The chemical problem at this site is how to cover exposed hydrophobic side chains while accommodating the threonines, backbone groups and charges around them. The target is an Hpt domain-containing protein from a Myxococcales bacterium, and the binder is a helical, 70-residue minibinder.

Target sequence: MYRQNPAIMRLRAAYWASLPRKLDSIEVHCLAARSTAESLIQAVREVGQVKGTAGTIGFPDVAEVMSRLEAALIAYSTGERSWTEIEEALATARITVTSPRSKRRS

Starting binder: SAFIEELLALAERRFPGSNRALVMYVIEHYAKRKGVRPEDLTEADRREIADIIEELLEALKERARRRRAQ

Folding the sequences together gives this model.
């Protein structure tokens, strides 16, 4: 960011506060994805939305963990990787969205 | 709506990609903060939202440029 904008700072703070709920929804769909294709599609969609929005708003660490989770979901859908990789990616995502705010701007 | 489509076109010109989730987040956040529905946003509000989106995408473009230069 080349200049401070209070409106952007507020947008960023509100988005950060929303991330635990967004991850809760993603987890529900990830768990159901083992049983239904619709849940897998929804999980990938929600992960992609967070990946793109977080990256643009200024949370590249969130975008990175969502990219990893997205890749794990896709690889699981093709049989290339196990459920364990999705579990690991979800755990990493949870740590990332609950970390102190100073790290998410780097 | 014509406003949303205009913002999506603006965002695509600045940084091609999937920008719908971002545009909708900014509109909804701004409207909620003003205490109005998105359809009741004034022309001044709409210009401010467009400016916010442009600033966000310009910052993203600059970050991408720096990463390629490394």
């Amino acid at each position: 960011m080349y200049r401070q904008n209070p409106a952007i700072m507020r947008l960023r703070a509100a988005y950060w506060a929303s991330l635990p709920r967004k991850l809760d929804s993603i987890e529900v769909h990830c768990l159901a994805a083992r049983s239904t294709a619709e849940s897998l599609i929804q999980a990938v969609r929600e992960v992609g939305q967070v990946k793109g929005t977080a990256g643009t708003i200024g949370f590249p660490d969130v975008a990175e963990v969502m990219s990893r989770l997205e890749a794990a979901l896709i690889a699981y859908s093709t049989g290339e990787r196990s459920w364990t990789e999705i579990e690991e990616a979800l755990a990493t995502a949870r740590i990332t969205v609950t970390s102190p705010r100073s790290k998410r701007r780097s | 709506s014509a406003f949303i489509e205009e913002l999506l076109a603006l965002a695509e010109r600045r940084f091609p990609g999937s920008n719908r989730a971002l545009v909708m987040y900014v509109i909804e956040h701004y409207a909620k903060r003003k205490g109005v529905r998105p359809e009741d946003l004034t022309e001044a509000d709409r210009r401010e939202i467009a400016d916010i989106i442009e600033e966000l995408l310009e910052a993203l473009k600059e970050r991408a440029r720096r990463r390629r230069a490394q």

At the start, binder helix 2 lies across target L11, Y15, T56 and I57, while helix 3 runs past target N5, A7 and I8 to G55 and T56. Mutations are always in the binder, and the residues they contact are the target's. All structures are predicted, and each change in binding reflects how a model rates the variant's interface, with nothing measured.

Trial 1 is L60->M + R66->Q. L60 rests on target T56, and R66 has no steady partner. The calculation rates the pair about level with the start, which remains the running best. M60 reaches G55 as well as T56, and binder L22 gains a backbone hydrogen bond to target T53. A flexible methionine seems an acceptable substitute for leucine here.

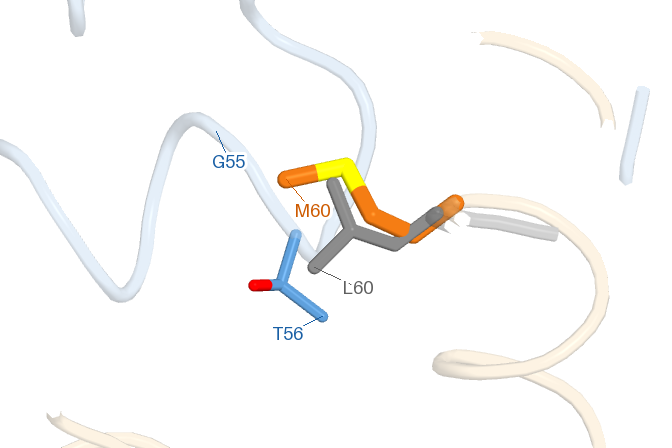
L60->M beside target G55 and T56, with the old side chain gray, the new one orange and target residues blue. Only one of the repeated predictions is pictured each time, with dashes for its possible hydrogen bonds; the description keeps to bonds found in a majority of the models.

Trial 2, A21->L + L56->V, changes the residues touching target Q49 and I8, respectively. It is strongly disfavored by the calculation. The model cannot place the binder reliably, so there are no new contacts to interpret. Crowding at 21 and shorter reach at 56 are both possible causes.

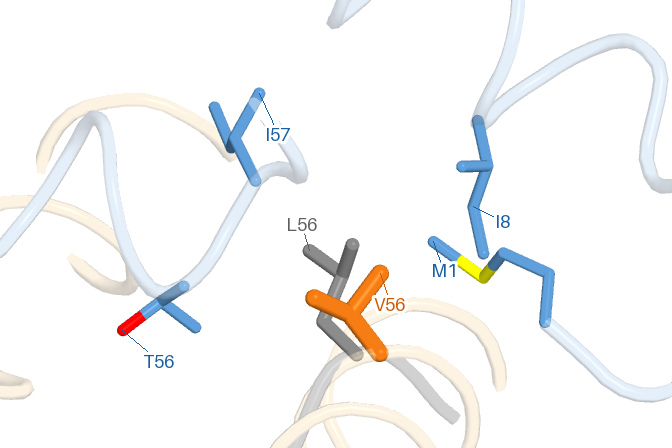
L56->V, overlaid on the earlier pose, with target I8, T56 and I57.

Trial 3 is R33->Y + E55->V. R33 lies against the like-charged target R10, while E55 hydrogen bonds to N5 and touches I8. The pair is expected to reduce affinity sharply. The binder shifts, putting Y33 on target G55 and A63 and V55 on L11, while binder V26 and I52 lose their contacts. The original arrangement apparently suffers from one or both of these less polar replacements.

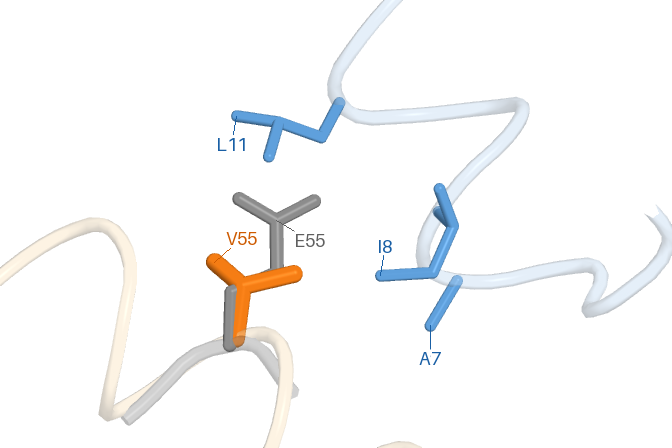
E55->V near target A7, I8 and L11, with the old binder overlaid on the new pose.

In trial 4, L57->N + L60->Y, the old L57 only grazes target T56 and L60 sits against it. The calculation disfavors the change. Neither new residue holds T56: Y60 moves to G55, although binder F15 picks up the threonine. The ring may be too bulky here, or asparagine may weaken the binder's own hydrophobic packing.

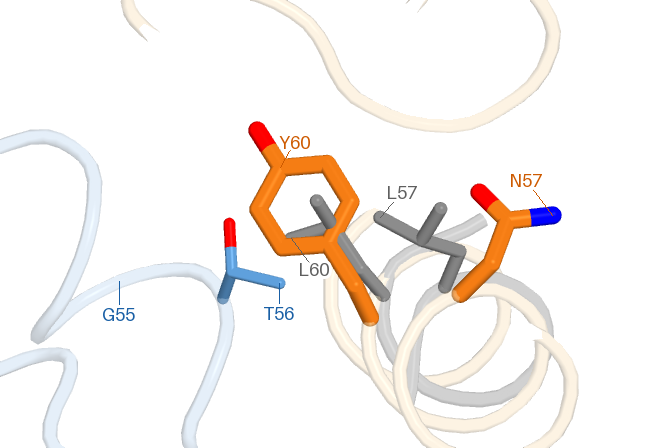
L57->N + L60->Y beside target G55 and T56.

Trial 5 tries L56->I + R66->M, where L56 contacts target I8 and R66 is free of the target. This is expected to reduce affinity. I56 keeps I8 and adds T56, but binder L22 loses target I57. Since M66 makes no lasting contact, isoleucine's branching near the backbone is the likelier cause, perhaps by disturbing neighboring side chains.

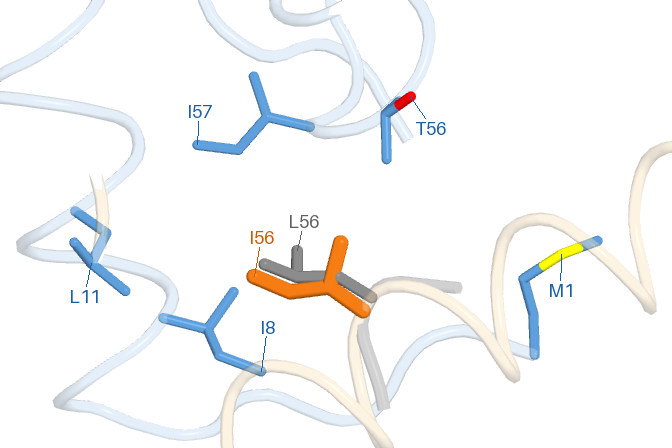
L56->I among target I8, L11, T56 and I57.

Trial 6 is L22->F + Y25->F. L22 touches target T56 and I57, and Y25 lies on L11, Y15 and I57, hydrogen bonding to the L11 and Y15 backbone. The pair is expected to enhance affinity and becomes the running best.

F22 adds packing and a backbone hydrogen bond at target T53, and F25 adds A14. The tyrosine's hydrogen bonds disappear, as does the one from binder R63 to the T56 backbone. Broader nonpolar coverage plausibly outweighs these losses, though the credit belongs to the pair.

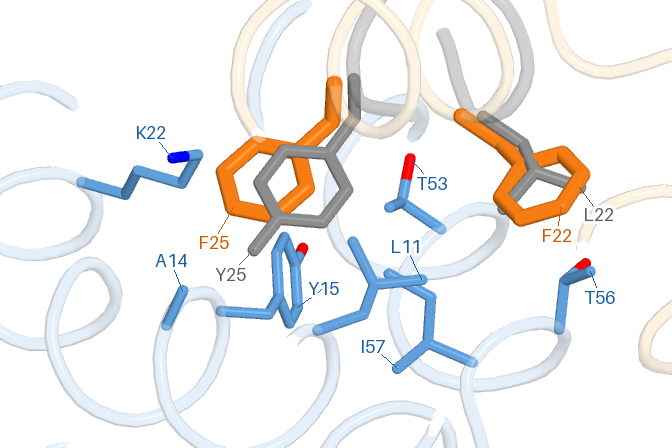
L22->F + Y25->F against target L11, A14, Y15, T53, T56 and I57.

Trial 7 makes I27->V + L60->A. I27 has no regular target contact, and L60 leans on T56. The calculation favors this variant, so both mutations are carried forward. A60 still touches target T56, binder L57 settles against it, and binder R63 regains its hydrogen bond to that backbone. The small methyl group may let helix 3 approach more closely, although V27 could contribute indirectly.

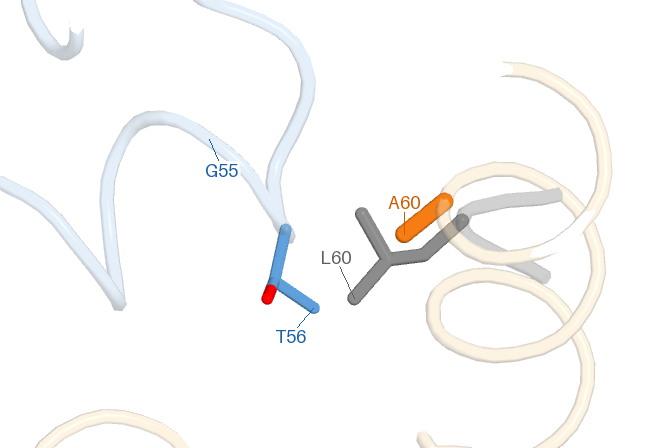
L60->A next to target G55 and T56.

For trial 8, F25->I + H29->R, both original rings touch target L11 and A14, with F25 also on Y15. A large reduction in affinity is expected. I25 contacts Y15 and T53 but leaves L11 and A14, while R29 keeps L11 and comes near the like-charged target R21. Poorer coverage and repulsion could both matter, and new helix 3 contacts with target Y2 and I8 do not compensate.

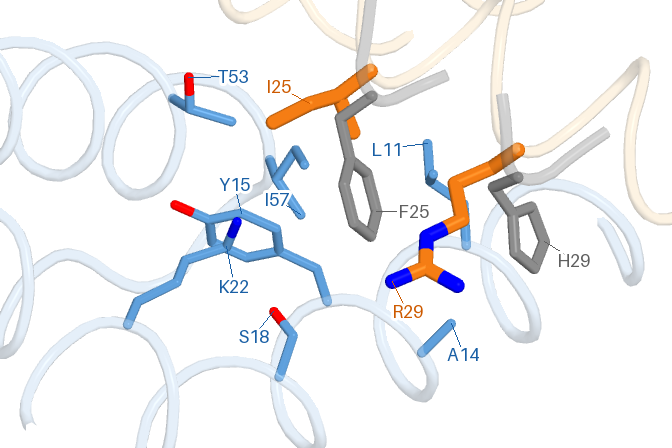
F25->I + H29->R near target L11, A14, Y15 and T53.

Trial 9 is F25->Y + E55->Q. F25 covers target L11, A14 and Y15, and E55 hydrogen bonds to N5 beside I8. Predicted affinity is essentially unchanged, and the running best stays. Y25 recovers its bonds to the L11 and Y15 backbone, while Q55 keeps only I8. Either ring seems workable at 25, possibly because the hydroxyl's bonds just repay the cost of taking it out of water.

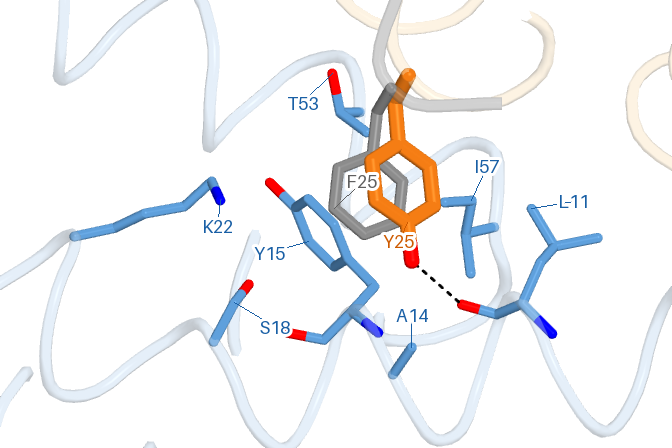
F25->Y with target L11, A14, Y15 and I57.

Trial 10, A21->T + E55->Q, alters the contact with target Q49 and again the one with N5 and I8. The calculation is indifferent, so neither is kept. T21 holds Q49 and Q55 holds I8, while binder F22 loses its bond to target T53. With glutamine tolerated in both pairings, the charge at 55 and the N5 bond look dispensable.

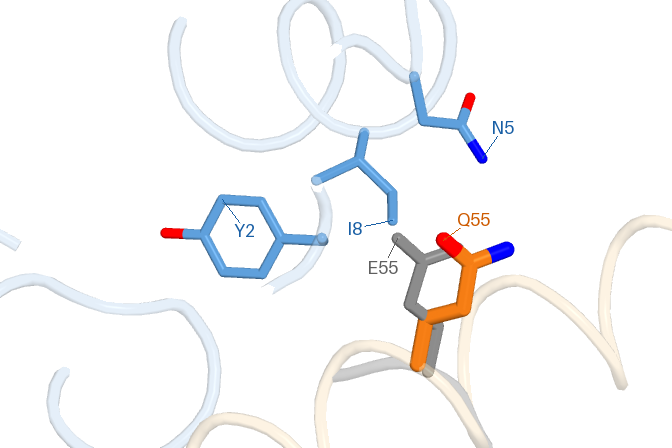
E55->Q near target Y2, N5 and I8.

Trial 11 is V26->M + L56->D. V26 touches target L11, and L56 now spans I8 and I57. The variant is heavily disfavored, and no dependable binding arrangement emerges. Burying a carboxylate between isoleucines would be costly, which makes D56 the natural suspect, but the longer M26 is not tested separately.

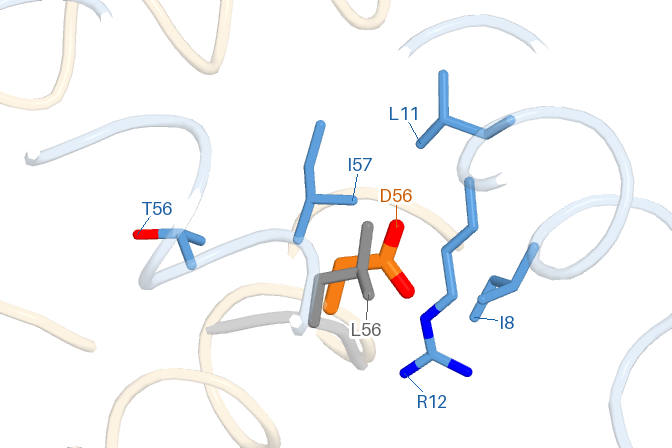
L56->D, overlaid on the earlier pose, among target I8, L11 and I57.

Trial 12 applies F22->Y + F25->W to the rings that cover target T53, T56 and I57 and target L11, A14 and Y15, respectively. Affinity is expected to fall steeply. W25 keeps the old contacts and reaches I57, but Y22 loses I57 and the T53 bond. Binder L56 also leaves target I57, and binder L57 and A60 leave T56, suggesting that the larger rings push helix 3 off this patch.

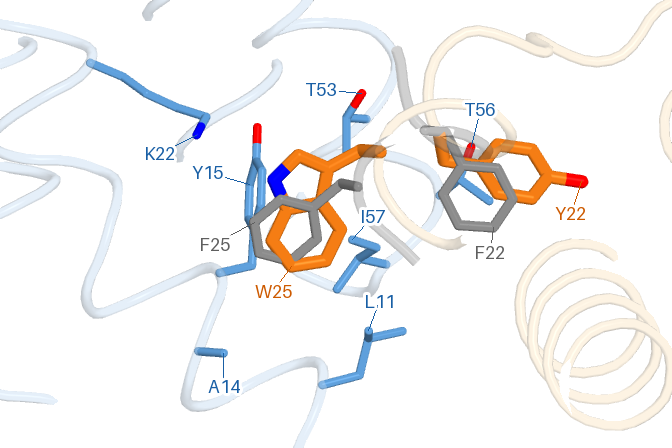
F22->Y + F25->W against target L11, A14, Y15, T53, T56 and I57.

In trial 13, F22->D + L57->I, both old residues touch target T56, and F22 also contacts T53 and I57. The calculation strongly disfavors the result. D22 hydrogen bonds to both threonines but gives up target I57, and the new binder I57 loses T56. Those bonds probably cannot pay for desolvating a charge and losing nonpolar packing.

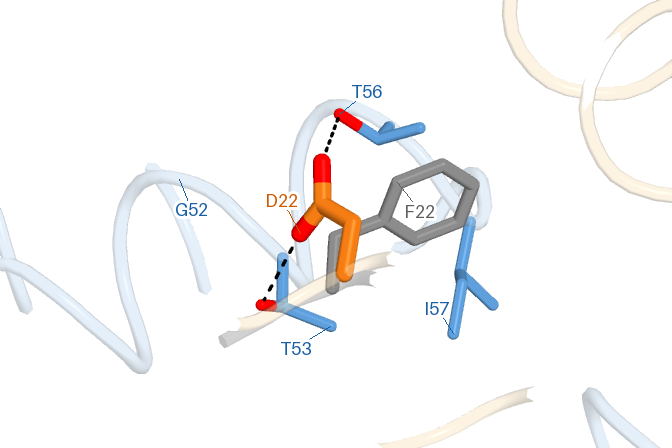
F22->D beside target T53, T56 and I57.

Trial 14 is F22->Y + L56->F, with F22 on target T53, T56 and I57 and L56 on I8 and I57. This is expected to reduce affinity greatly. F56 extends to L11 and R12, but Y22 loses I57, and binder V26 and L57 lose their contacts. The new ring may gain surface only by displacing its neighbors, though Y22 could share the blame.

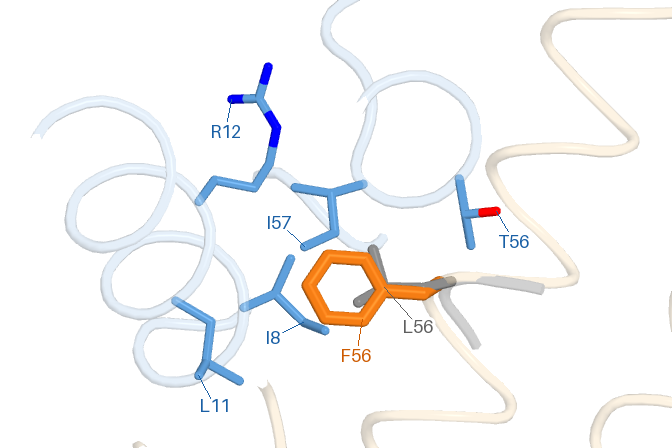
L56->F among target I8, L11, R12 and I57.

Trial 15 combines F22->L + R33->E. F22 sits on target T53, T56 and I57, and R33 is beside R10. Expected affinity hardly moves, leaving the running best in place. L22 preserves the ring's contacts and E33 forms a salt bridge with R10, but binder L56 loses target I57 and binder L57 loses T56. Better electrostatics may offset looser packing, or both mutations may matter little.

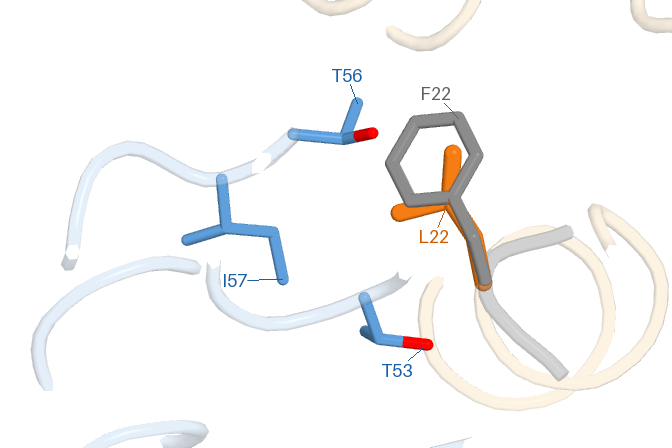
F22->L against target T53, T56 and I57.

Trial 16 is S18->A + A50->K, in a loop and helix 3 respectively, and neither old residue consistently touches the target. The pair is favored by the calculation and becomes the running best.

A18 only brushes target T56, and K50 has no steady partner. Nearby, binder F15 meets T56, and binder N19 lies on target G52 and hydrogen bonds to the G48 backbone. Binder F22 loses target I57, and binder L57 loses T56. A repositioned loop could explain the gain, but neither mutation is isolated.

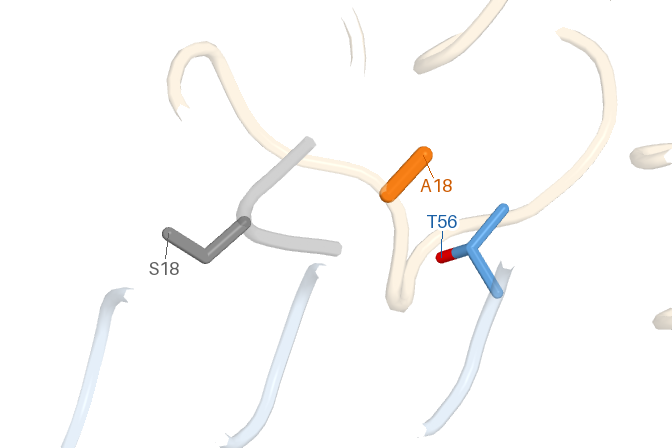
S18->A near target T56, with the old binder overlaid on the new pose.

Trial 17 makes A60->V + R67->I. A60 touches target T56, and R67 now forms a salt bridge with E64. The change is expected to reduce affinity. V60 retains T56, but the salt bridge goes, along with binder R63's bonds to the G55 and T56 backbone. Valine's branch may hold the helix away, though the lost charge pair could itself account for the result.

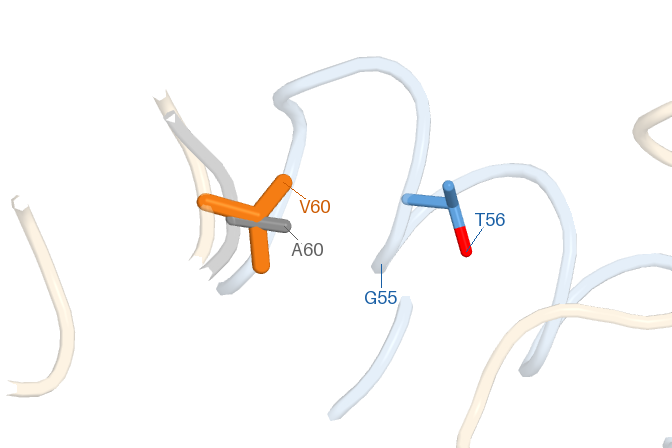
A60->V beside target G55 and T56.

Trial 18 is F22->Y + H29->R, where F22 contacts target T53 and T56 and H29 contacts L11. The calculation disfavors it. Y22 keeps the old interactions and R29 adds A14, while binder V26 loses L11. These small differences explain little, although each mutation has also appeared in earlier disfavored pairs.

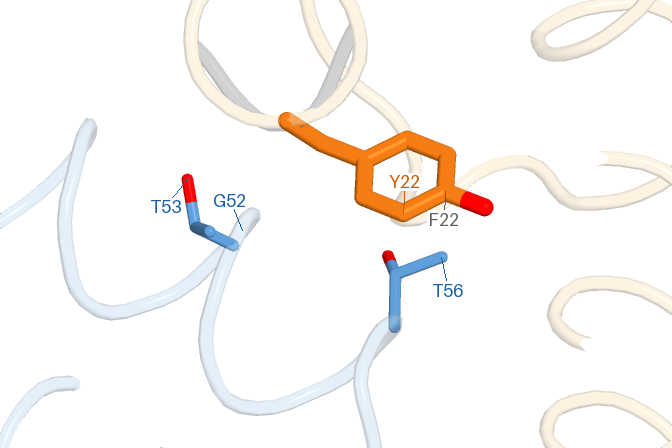
F22->Y near target G52, T53 and T56.

Trial 19, N19->S + F25->A, replaces the loop residue at target G48 and G52 and the ring on L11, A14, Y15 and I57. A large loss of affinity is expected, and the model finds no trustworthy placement. Alanine would leave much of the hydrophobic patch uncovered, and serine may be too short to reach G48.

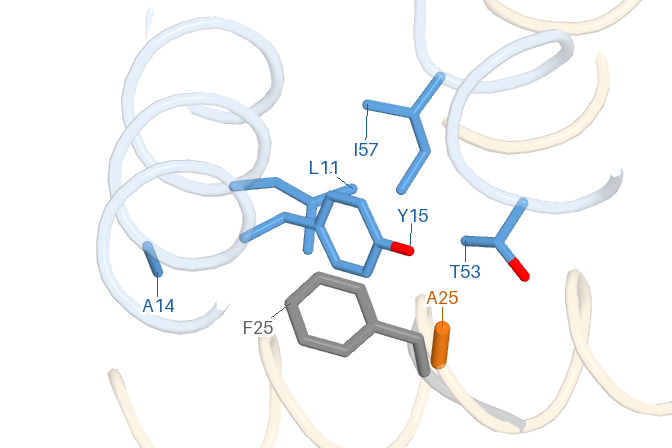
F25->A with target L11, A14, Y15 and I57.

The overall best is the trial 16 design, carrying S18->A + L22->F + Y25->F + I27->V + A50->K + L60->A. The calculation strongly favors it over the start and is confident in its interface.

Final binder: SAFIEELLALAERRFPGANRAFVMFVVEHYAKRKGVRPEDLTEADRREIKDIIEELLEAAKERARRRRAQ

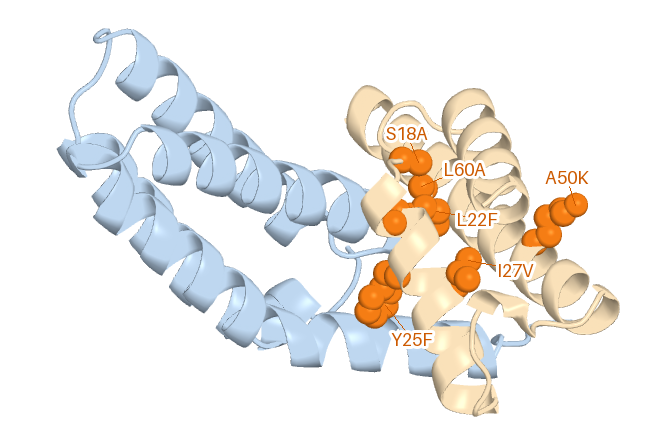
The final complex, with the target pale blue, the binder pale orange and side chains that differ from the start as orange spheres.

Bearing in mind that every mutation comes paired with another, the predictions favor a closely fitted hydrophobic center. Binder position 25 suits phenylalanine or tyrosine over target L11, Y15 and I57, with binder V26 and H29 also covering L11. Position 22 suits phenylalanine or leucine against target T53 and T56. Position 56 suits leucine between target I8 and I57, since every replacement tried belongs to a disfavored variant. At 60, alanine against target T56 appears in the best design, while leucine and methionine are workable.

Around that center, the predictions favor keeping binder N19 and R63 bonded to exposed target backbone and R67 paired with target E64. Position 55 accepts glutamate or glutamine, and 33 accepts either charge. The substitutions to avoid, on this paired evidence, are aspartate at 22 or 56, tyrosine at 22, alanine, isoleucine or tryptophan at 25, arginine at 29, and valine or tyrosine at 60.